# Editing a minibinder against a cupin domain

The target is the (S)-ureidoglycine aminohydrolase cupin domain-containing protein from Labedella.

Target sequence: MPDLVPAPNSVLHLADVALDPLDAGDGAPPTRWTELGPVVDGGGDVVSMGVWEMEPGVAFDTEADEVFVVLSGDGSIDFLDTGEGVVIGAGDLVRLAAGSRTRWTVTRTIRKLYLAP

Starting binder: ETEFEWLLRKYKEALRLYALFVQDPDSPEIIEKIESFFSENRDRLERLKKEYGTHSKEIFAFFAMFEKKVLEKLAQ

Computed backbone of the complex, before any changes:
Amino acid sequence: MPDLVPAPNSVLHLADVALDPLDAGDGAPPTRWTELGPVVDGGGDVVSMGVWEMEPGVAFDTEADEVFVVLSGDGSIDFLDTGEGVVIGAGDLVRLAAGSRTRWTVTRTIRKLYLAP
Amino acid sequence: ETEFEWLLRKYKEALRLYALFVQDPDSPEIIEKIESFFSENRDRLERLKKEYGTHSKEIFAFFAMFEKKVLEKLAQ
Repeated sequence: MPDLVPAPNSVLHLADVALDPLDAGDGAPPTRWTELGPVVDGGGDVVSMGVWEMEPGVAFDTEADEVFVVLSGDGSIDFLDTGEGVVIGAGDLVRLAAGSRTRWTVTRTIRKLYLAP
Repeated sequence: ETEFEWLLRKYKEALRLYALFVQDPDSPEIIEKIESFFSENRDRLERLKKEYGTHSKEIFAFFAMFEKKVLEKLAQ
């Protein structure tokens, strides 16, 4: 099967990546994703890489370790354990610590590229 | 170890198996390790999905996708 992770010396246009529905639970906004493939670092650790989208609405999660870049869209993340929040949009780099309880509020569909170690 | 810590540890184990599978999807040894992984962990993963399904949704989606890819390979 074709590998979605770009071959060496090639390009993948992330805006064009096809996504599949993700079961986000009852009442959650439509959420879609695809795994692009494992990335193995020089120490042998494996990082998951993929694309994820959430349509406008509110959703709750307990996060795994992750960094992501917002490709498009707008929203905010509230960190329920600290009471702090951040506003996010295209071009932002965000880091999530494992175990963080979050509330996402999406106002324009967010598409993100994520790396989950 | 909490249930969430166990889930993260199993997710990391599965990622390593997935990397091996992507590199050599025809290896009987790798396929056997993956089948054993899911056989050993299926009941607890299903219980946690029912209890915590709105938490860590992307992890459970990964497990489902990975198992589906392996089953599709075995059906060839």

Every structure and binding effect here is a computed estimate, with no experiment behind it.

## Around the target's Thr62 and Ala64

The binder's loop residue Ser56 makes backbone-mediated hydrogen bonds with target Asp61 and Thr62. Does the S56D mutant hold on more tightly than the starting design, our reference?

Prediction: Seemingly not; its grip stays similar. Asp56 puts a negative charge near the target's Asp61, but its backbone still bonds to both partners, which may explain the tolerance.

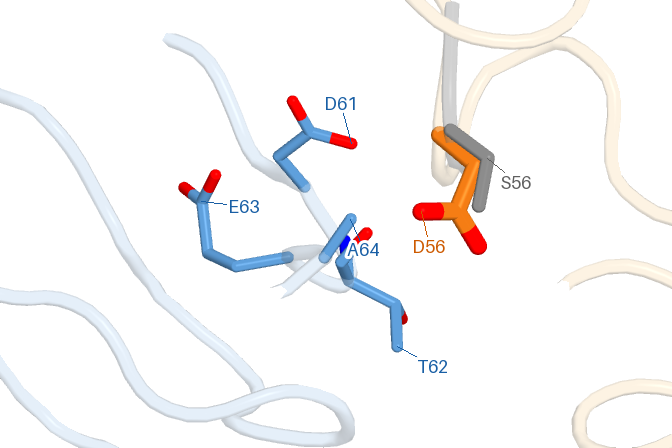
S56D beside target Asp61, Thr62, Glu63 and Ala64, with the old side chain gray, the new one orange and target residues blue. In every panel, a dashed line is a polar contact in that particular model; the text goes by what most predictions agree on, which may be fewer bonds.

Leu8, in the binder's first helix, rests against target Ala64. How does L8D affect the bound state?

Prediction: It is essentially unaltered. Asp8 sits near the like-charged target Asp65, but binder Lys12 gains a salt bridge to that same aspartate, possibly offsetting the repulsion.

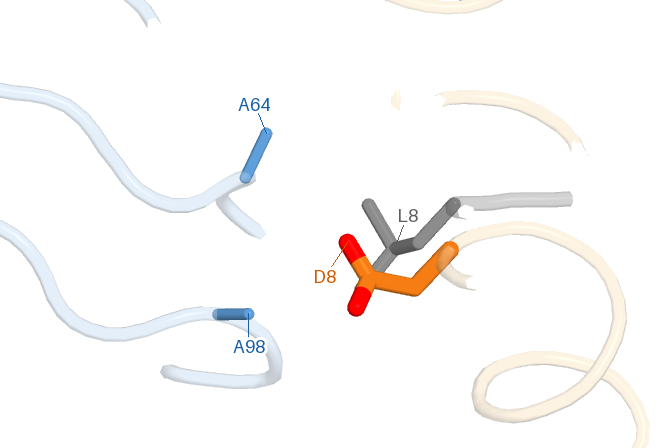
L8D with target Ala64 and Ala98.

The binder's loop residue His55 leans on target Thr62. Does H55N leave binding better or worse?

Prediction: Neither; binding looks about equal. Asn55 adds a hydrogen bond to that threonine while binder Ser56 loses one, plausibly an even trade.

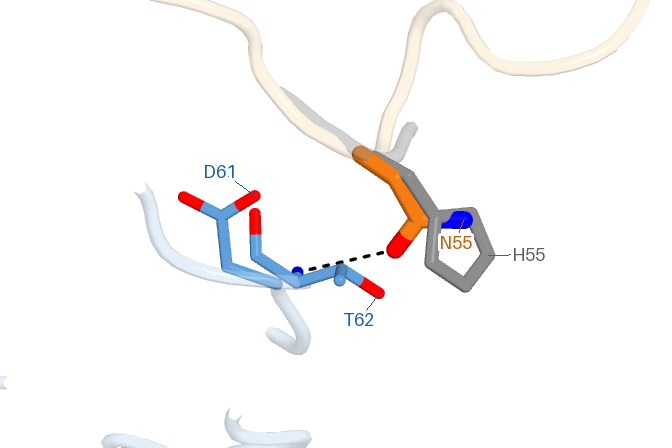
H55N with target Asp61 and Thr62.

## Against the target's Leu22 and Trp33

Ala61, in the binder's third helix, nestles against target Leu22 and Trp33. Does the A61E mutant hold on more tightly?

Prediction: Seemingly not; its grip loosens sharply. No reliable bound arrangement emerges, so contacts cannot be read. A larger, charged side chain probably suits this hydrophobic spot poorly.

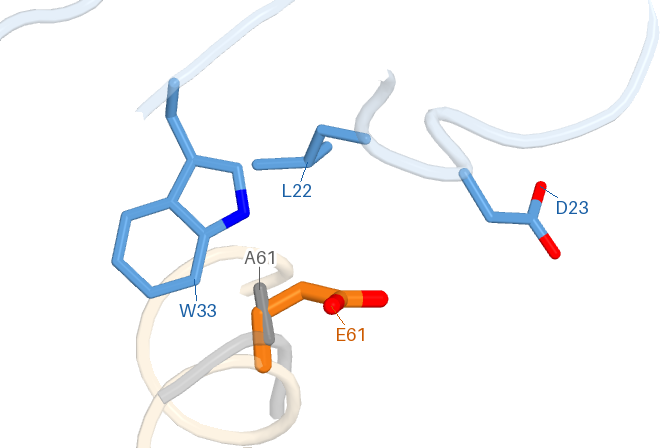
A61E with target Leu22, Asp23 and Trp33.

A61L offers the same two target residues a leucine instead. What happens to the bound state?

Prediction: It is destabilised. Again the binder's placement is uncertain. Since a hydrophobic replacement also suffers, space is probably limited here.

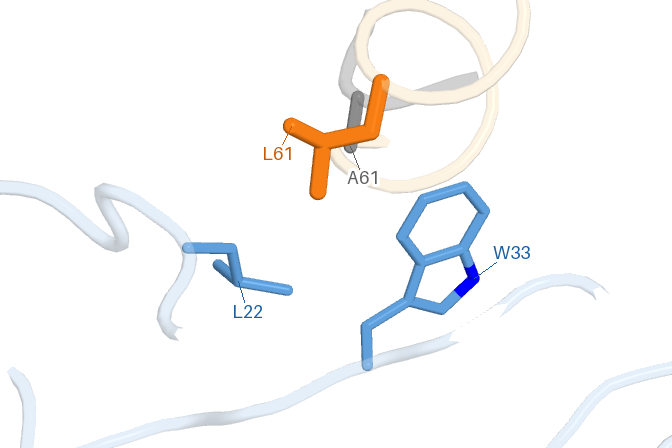
A61L with target Leu22 and Trp33.

## The target's C-terminus and the binder's loop

Tyr11, in the binder's first helix, only grazes target Ser48 and Ala116. Is binding better or worse with Y11R?

Prediction: Much better, and this mutant becomes the reference. Arg11 hydrogen-bonds to the backbone of target Ala116 and Pro117, while binder Leu15 gains contact with target Val47. Arginine's reach and hydrogen-bond donors likely suit the oxygens at the end of the target chain.

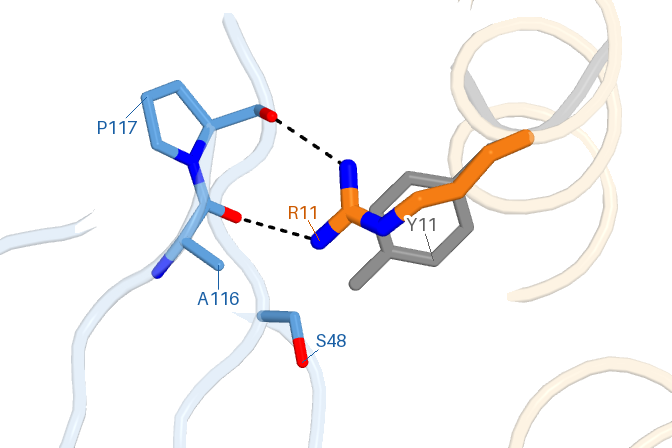
Y11R with target Ser48, Ala116 and Pro117.

Tyr52, in the binder's second helix, has no lasting target contact, while binder His55 now pairs backbone to backbone with target Thr62. Does Y52F/H55Q tighten the hold?

Prediction: Seemingly yes, and both edits join the reference. Phe52 also lacks a steady partner, and Gln55 keeps the same backbone bond. The contacts don't explain the gain, and neither edit can claim it alone.

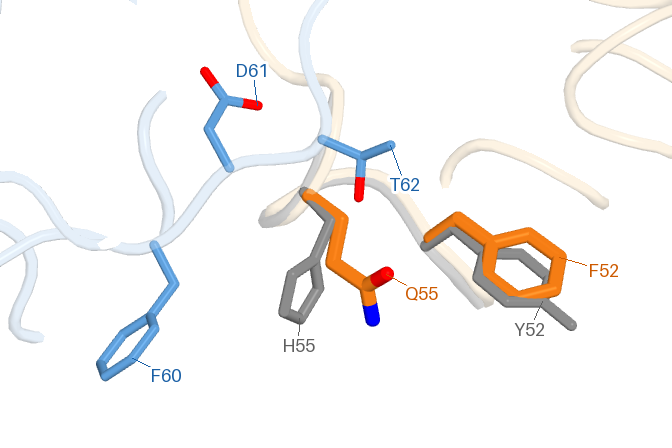
Y52F/H55Q with target Phe60, Asp61 and Thr62.

## Along the binder's third and first helices

The binder's Lys57 touches target Leu22 and Ala24, hydrogen-bonds to the backbone of Phe60 and forms a salt bridge with Asp61. What does K57E do to the bound state?

Prediction: It is strongly destabilised. Glu57 keeps the packing but loses both polar links. Glutamate can neither donate that hydrogen bond nor pair with aspartate, so the lysine's charged tip probably matters most.

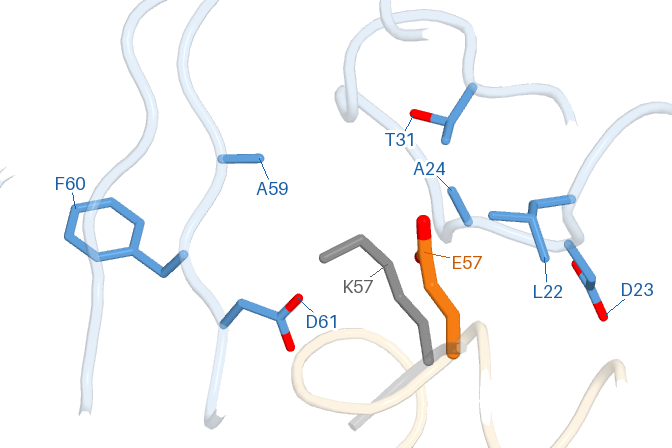
K57E with target residues including Leu22, Ala24, Phe60 and Asp61.

Binder Tyr18 lies across target Glu35, Gly37 and Pro38. Binder Glu58 touches target Leu22 and hydrogen-bonds to Trp52, close to the like-charged Asp61. Does Y18L/E58M leave binding better or worse?

Prediction: Far worse. Leu18 meets target Leu4 and Pro38, and Met58 contacts target Leu22, Trp33, Trp52 and Tyr114. The tryptophan hydrogen bond and binder Lys57's salt bridge both vanish. Added hydrophobic contact apparently cannot compensate, though the edits' shares are unclear.

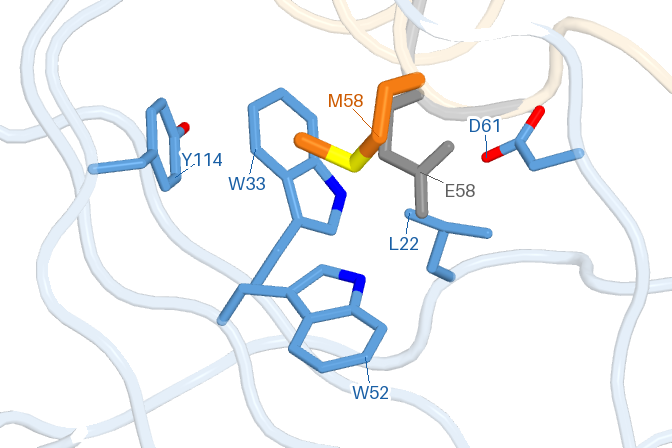
E58M with target Leu22, Trp33, Trp52, Asp61 and Tyr114.

Binder Arg11 bonds to the target's C-terminal backbone, and binder Ala19 sits on target Pro38 and Val46. Does the R11F/A19Y mutant grip more tightly?

Prediction: Seemingly not; it grips far more loosely. Tyr19 additionally reaches target Val40, but Phe11 only skims the surface. Losing arginine's hydrogen bonds is a likely cause, although the bulky tyrosine may contribute.

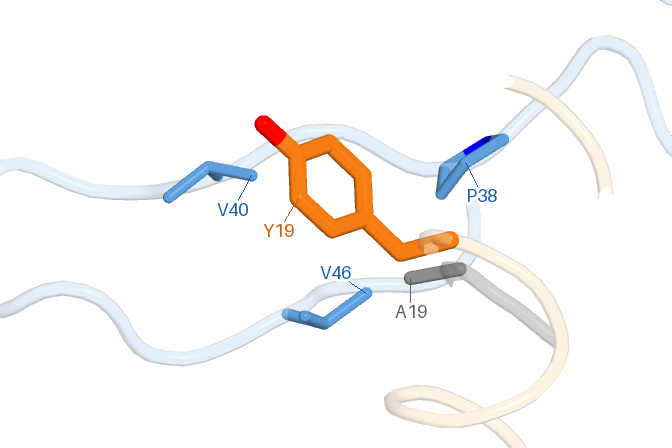
A19Y with target Pro38, Val40 and Val46.

E58V replaces just the binder glutamate that contacts target Leu22 and Trp52. How does the bound state respond?

Prediction: It is destabilised. Val58 settles against target Trp33 instead. Like methionine, it gives up the bond to Trp52, suggesting that this bond is worth the cost of keeping an acid near target Asp61.

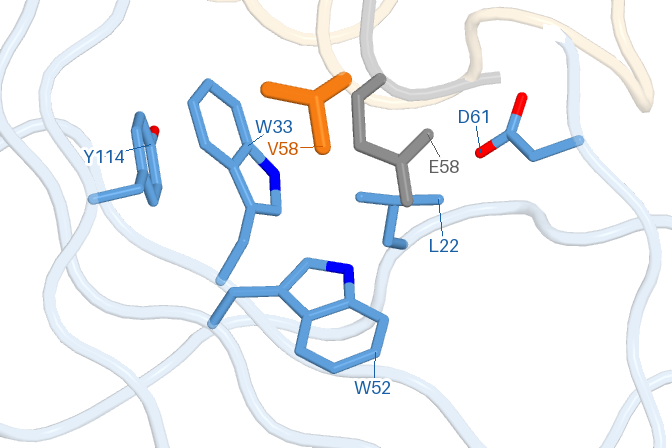
E58V with target Leu22, Trp33, Trp52, Asp61 and Tyr114.

Binder Arg11 holds target Ala116 and Pro117, and one helical turn along, Leu15 covers target Val46, Val47 and Ser48. Is binding better or worse with R11Q/L15M?

Prediction: Much worse. Gln11 and Met15 make only glancing contacts, and a new salt bridge from binder Lys69 to target Asp3 does not make up the difference. Glutamine may be too short and methionine too flexible, but their effects cannot be separated.

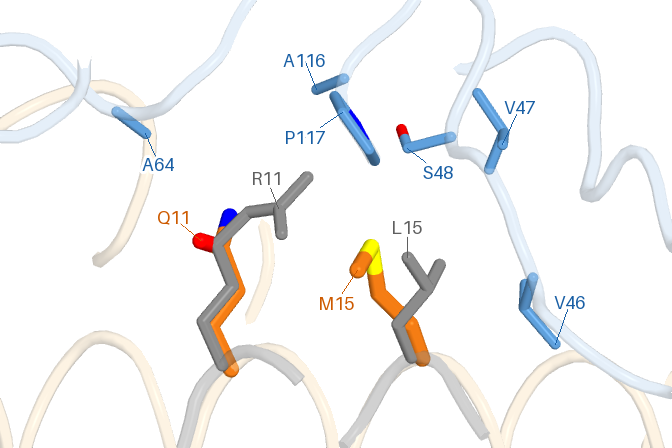
R11Q/L15M with target Val46, Val47, Ser48, Ala64, Ala116 and Pro117.

Y18F removes the hydroxyl from the binder tyrosine spanning target Glu35, Gly37 and Pro38. Does this mutant hold on more tightly?

Prediction: Seemingly not; its grip loosens. Phe18 keeps the other contacts but misses Gly37, as leucine did. The hydroxyl may help fill the shallow space over the glycine.

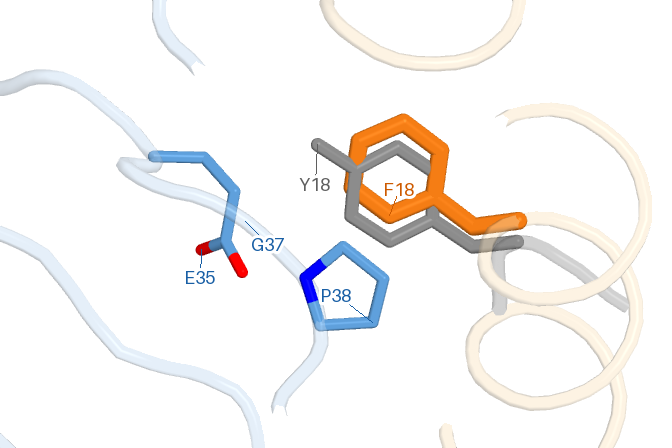
Y18F with target Glu35, Gly37 and Pro38.

## The binder's second helix, loop and first helix

Leu45, in the binder's second helix, makes no consistent contact with the target. What is the impact of L45I on the bound state?

Prediction: It is stabilised, and L45I enters the reference. Ile45 has no steady target partner either, yet binder Lys49 gains a salt bridge to target Asp23, and binder Thr54 bonds to the backbone of target Phe60. Binder Gln55 trades its backbone pairing with target Thr62 for contact with Asp61. Altered packing inside the binder may reposition the helix and loop.

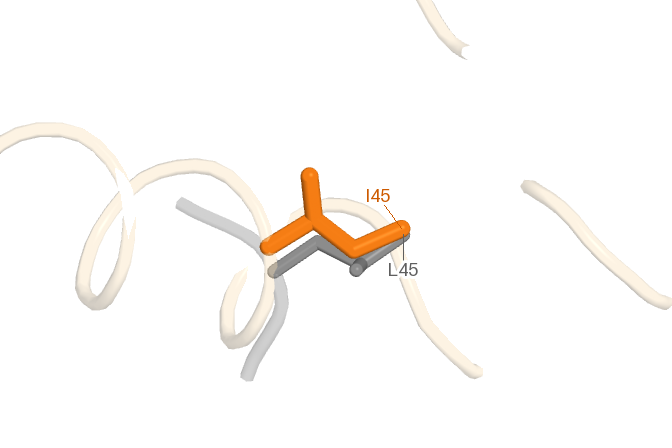
L45I, with no target residue near enough to draw.

Binder Leu15 covers target Val46 through Ser48, and binder Thr54 now bonds to target Phe60. Does L15Y/T54D leave binding better or worse?

Prediction: Far worse. Tyr15 gains a hydrogen bond to target Glu35, but Asp54 loses the threonine's bond, and binder Arg11 lets go of the target's C-terminus. The larger ring may displace the first helix, though either edit could be responsible.

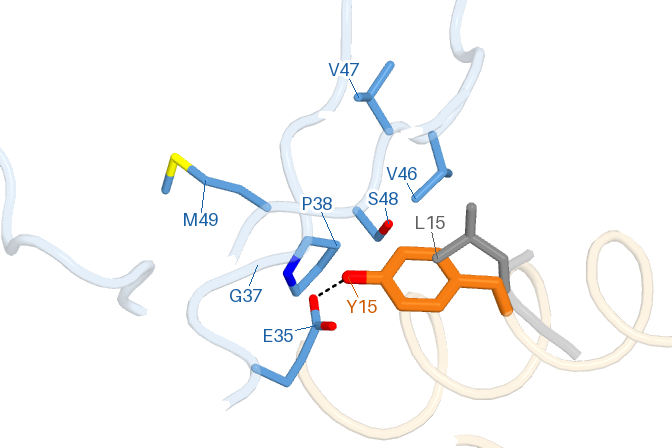
L15Y with target residues including Glu35, Pro38, Val46 and Ser48.

The binder's Lys49 pairs with target Asp23. Does the K49Y mutant hold on more tightly?

Prediction: Seemingly not; its grip weakens. Tyr49 hardly reaches the aspartate, and binder Thr54 loses its bond to target Phe60. The salt bridge may help hold the nearby loop in place.

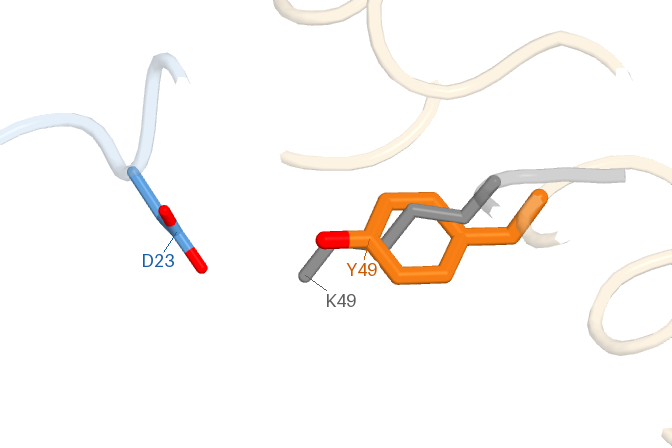
K49Y with target Asp23.

Arg16, in the binder's first helix, hydrogen-bonds to the backbone of target Gly44. How does R16H affect the bound state?

Prediction: It is about unchanged, so the reference keeps Arg16. His16 rests on target Val46 instead, and binder Arg11 loses a bond to target Ser48. The new packing may balance the lost bonds.

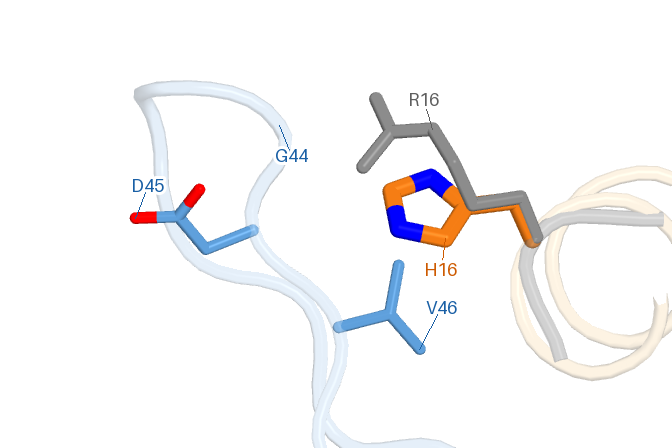
R16H with target Gly44, Asp45 and Val46.

## What this target wants

The best design carries Y11R/L45I/Y52F/H55Q. It is predicted to bind far better than the start, with a confidently modelled interface.

Final binder: ETEFEWLLRKRKEALRLYALFVQDPDSPEIIEKIESFFSENRDRIERLKKEFGTQSKEIFAFFAMFEKKVLEKLAQ

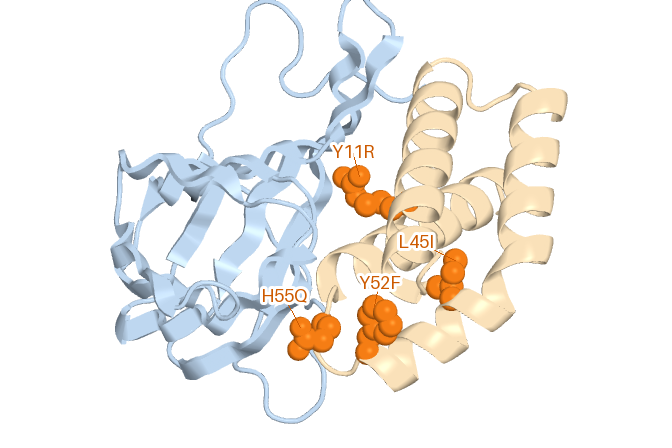
The final complex, with the target pale blue, the binder pale orange and side chains that differ from the start as orange spheres.

On the binder's first helix, the predictions favor Arg11 to donate hydrogen bonds to the target's C-terminal backbone, Leu15 to cover the strand around target Val46, and Tyr18, hydroxyl included, over target Gly37.

On the other helices, they favor positive charges at binder positions 49 and 57, facing target Asp23 and Asp61, a hydrogen-bond acceptor at 58 for target Trp52, and a small side chain at 61. Binder Ile45 appears to help indirectly, and Phe52 and Gln55 are supported only as a pair.

Binder positions 8, 16, 55 and 56 tolerate the replacements tried. The predictions argue against bulk at 61, an acid at 57, and trading the polar links at 11, 49 or 58 for hydrophobic side chains.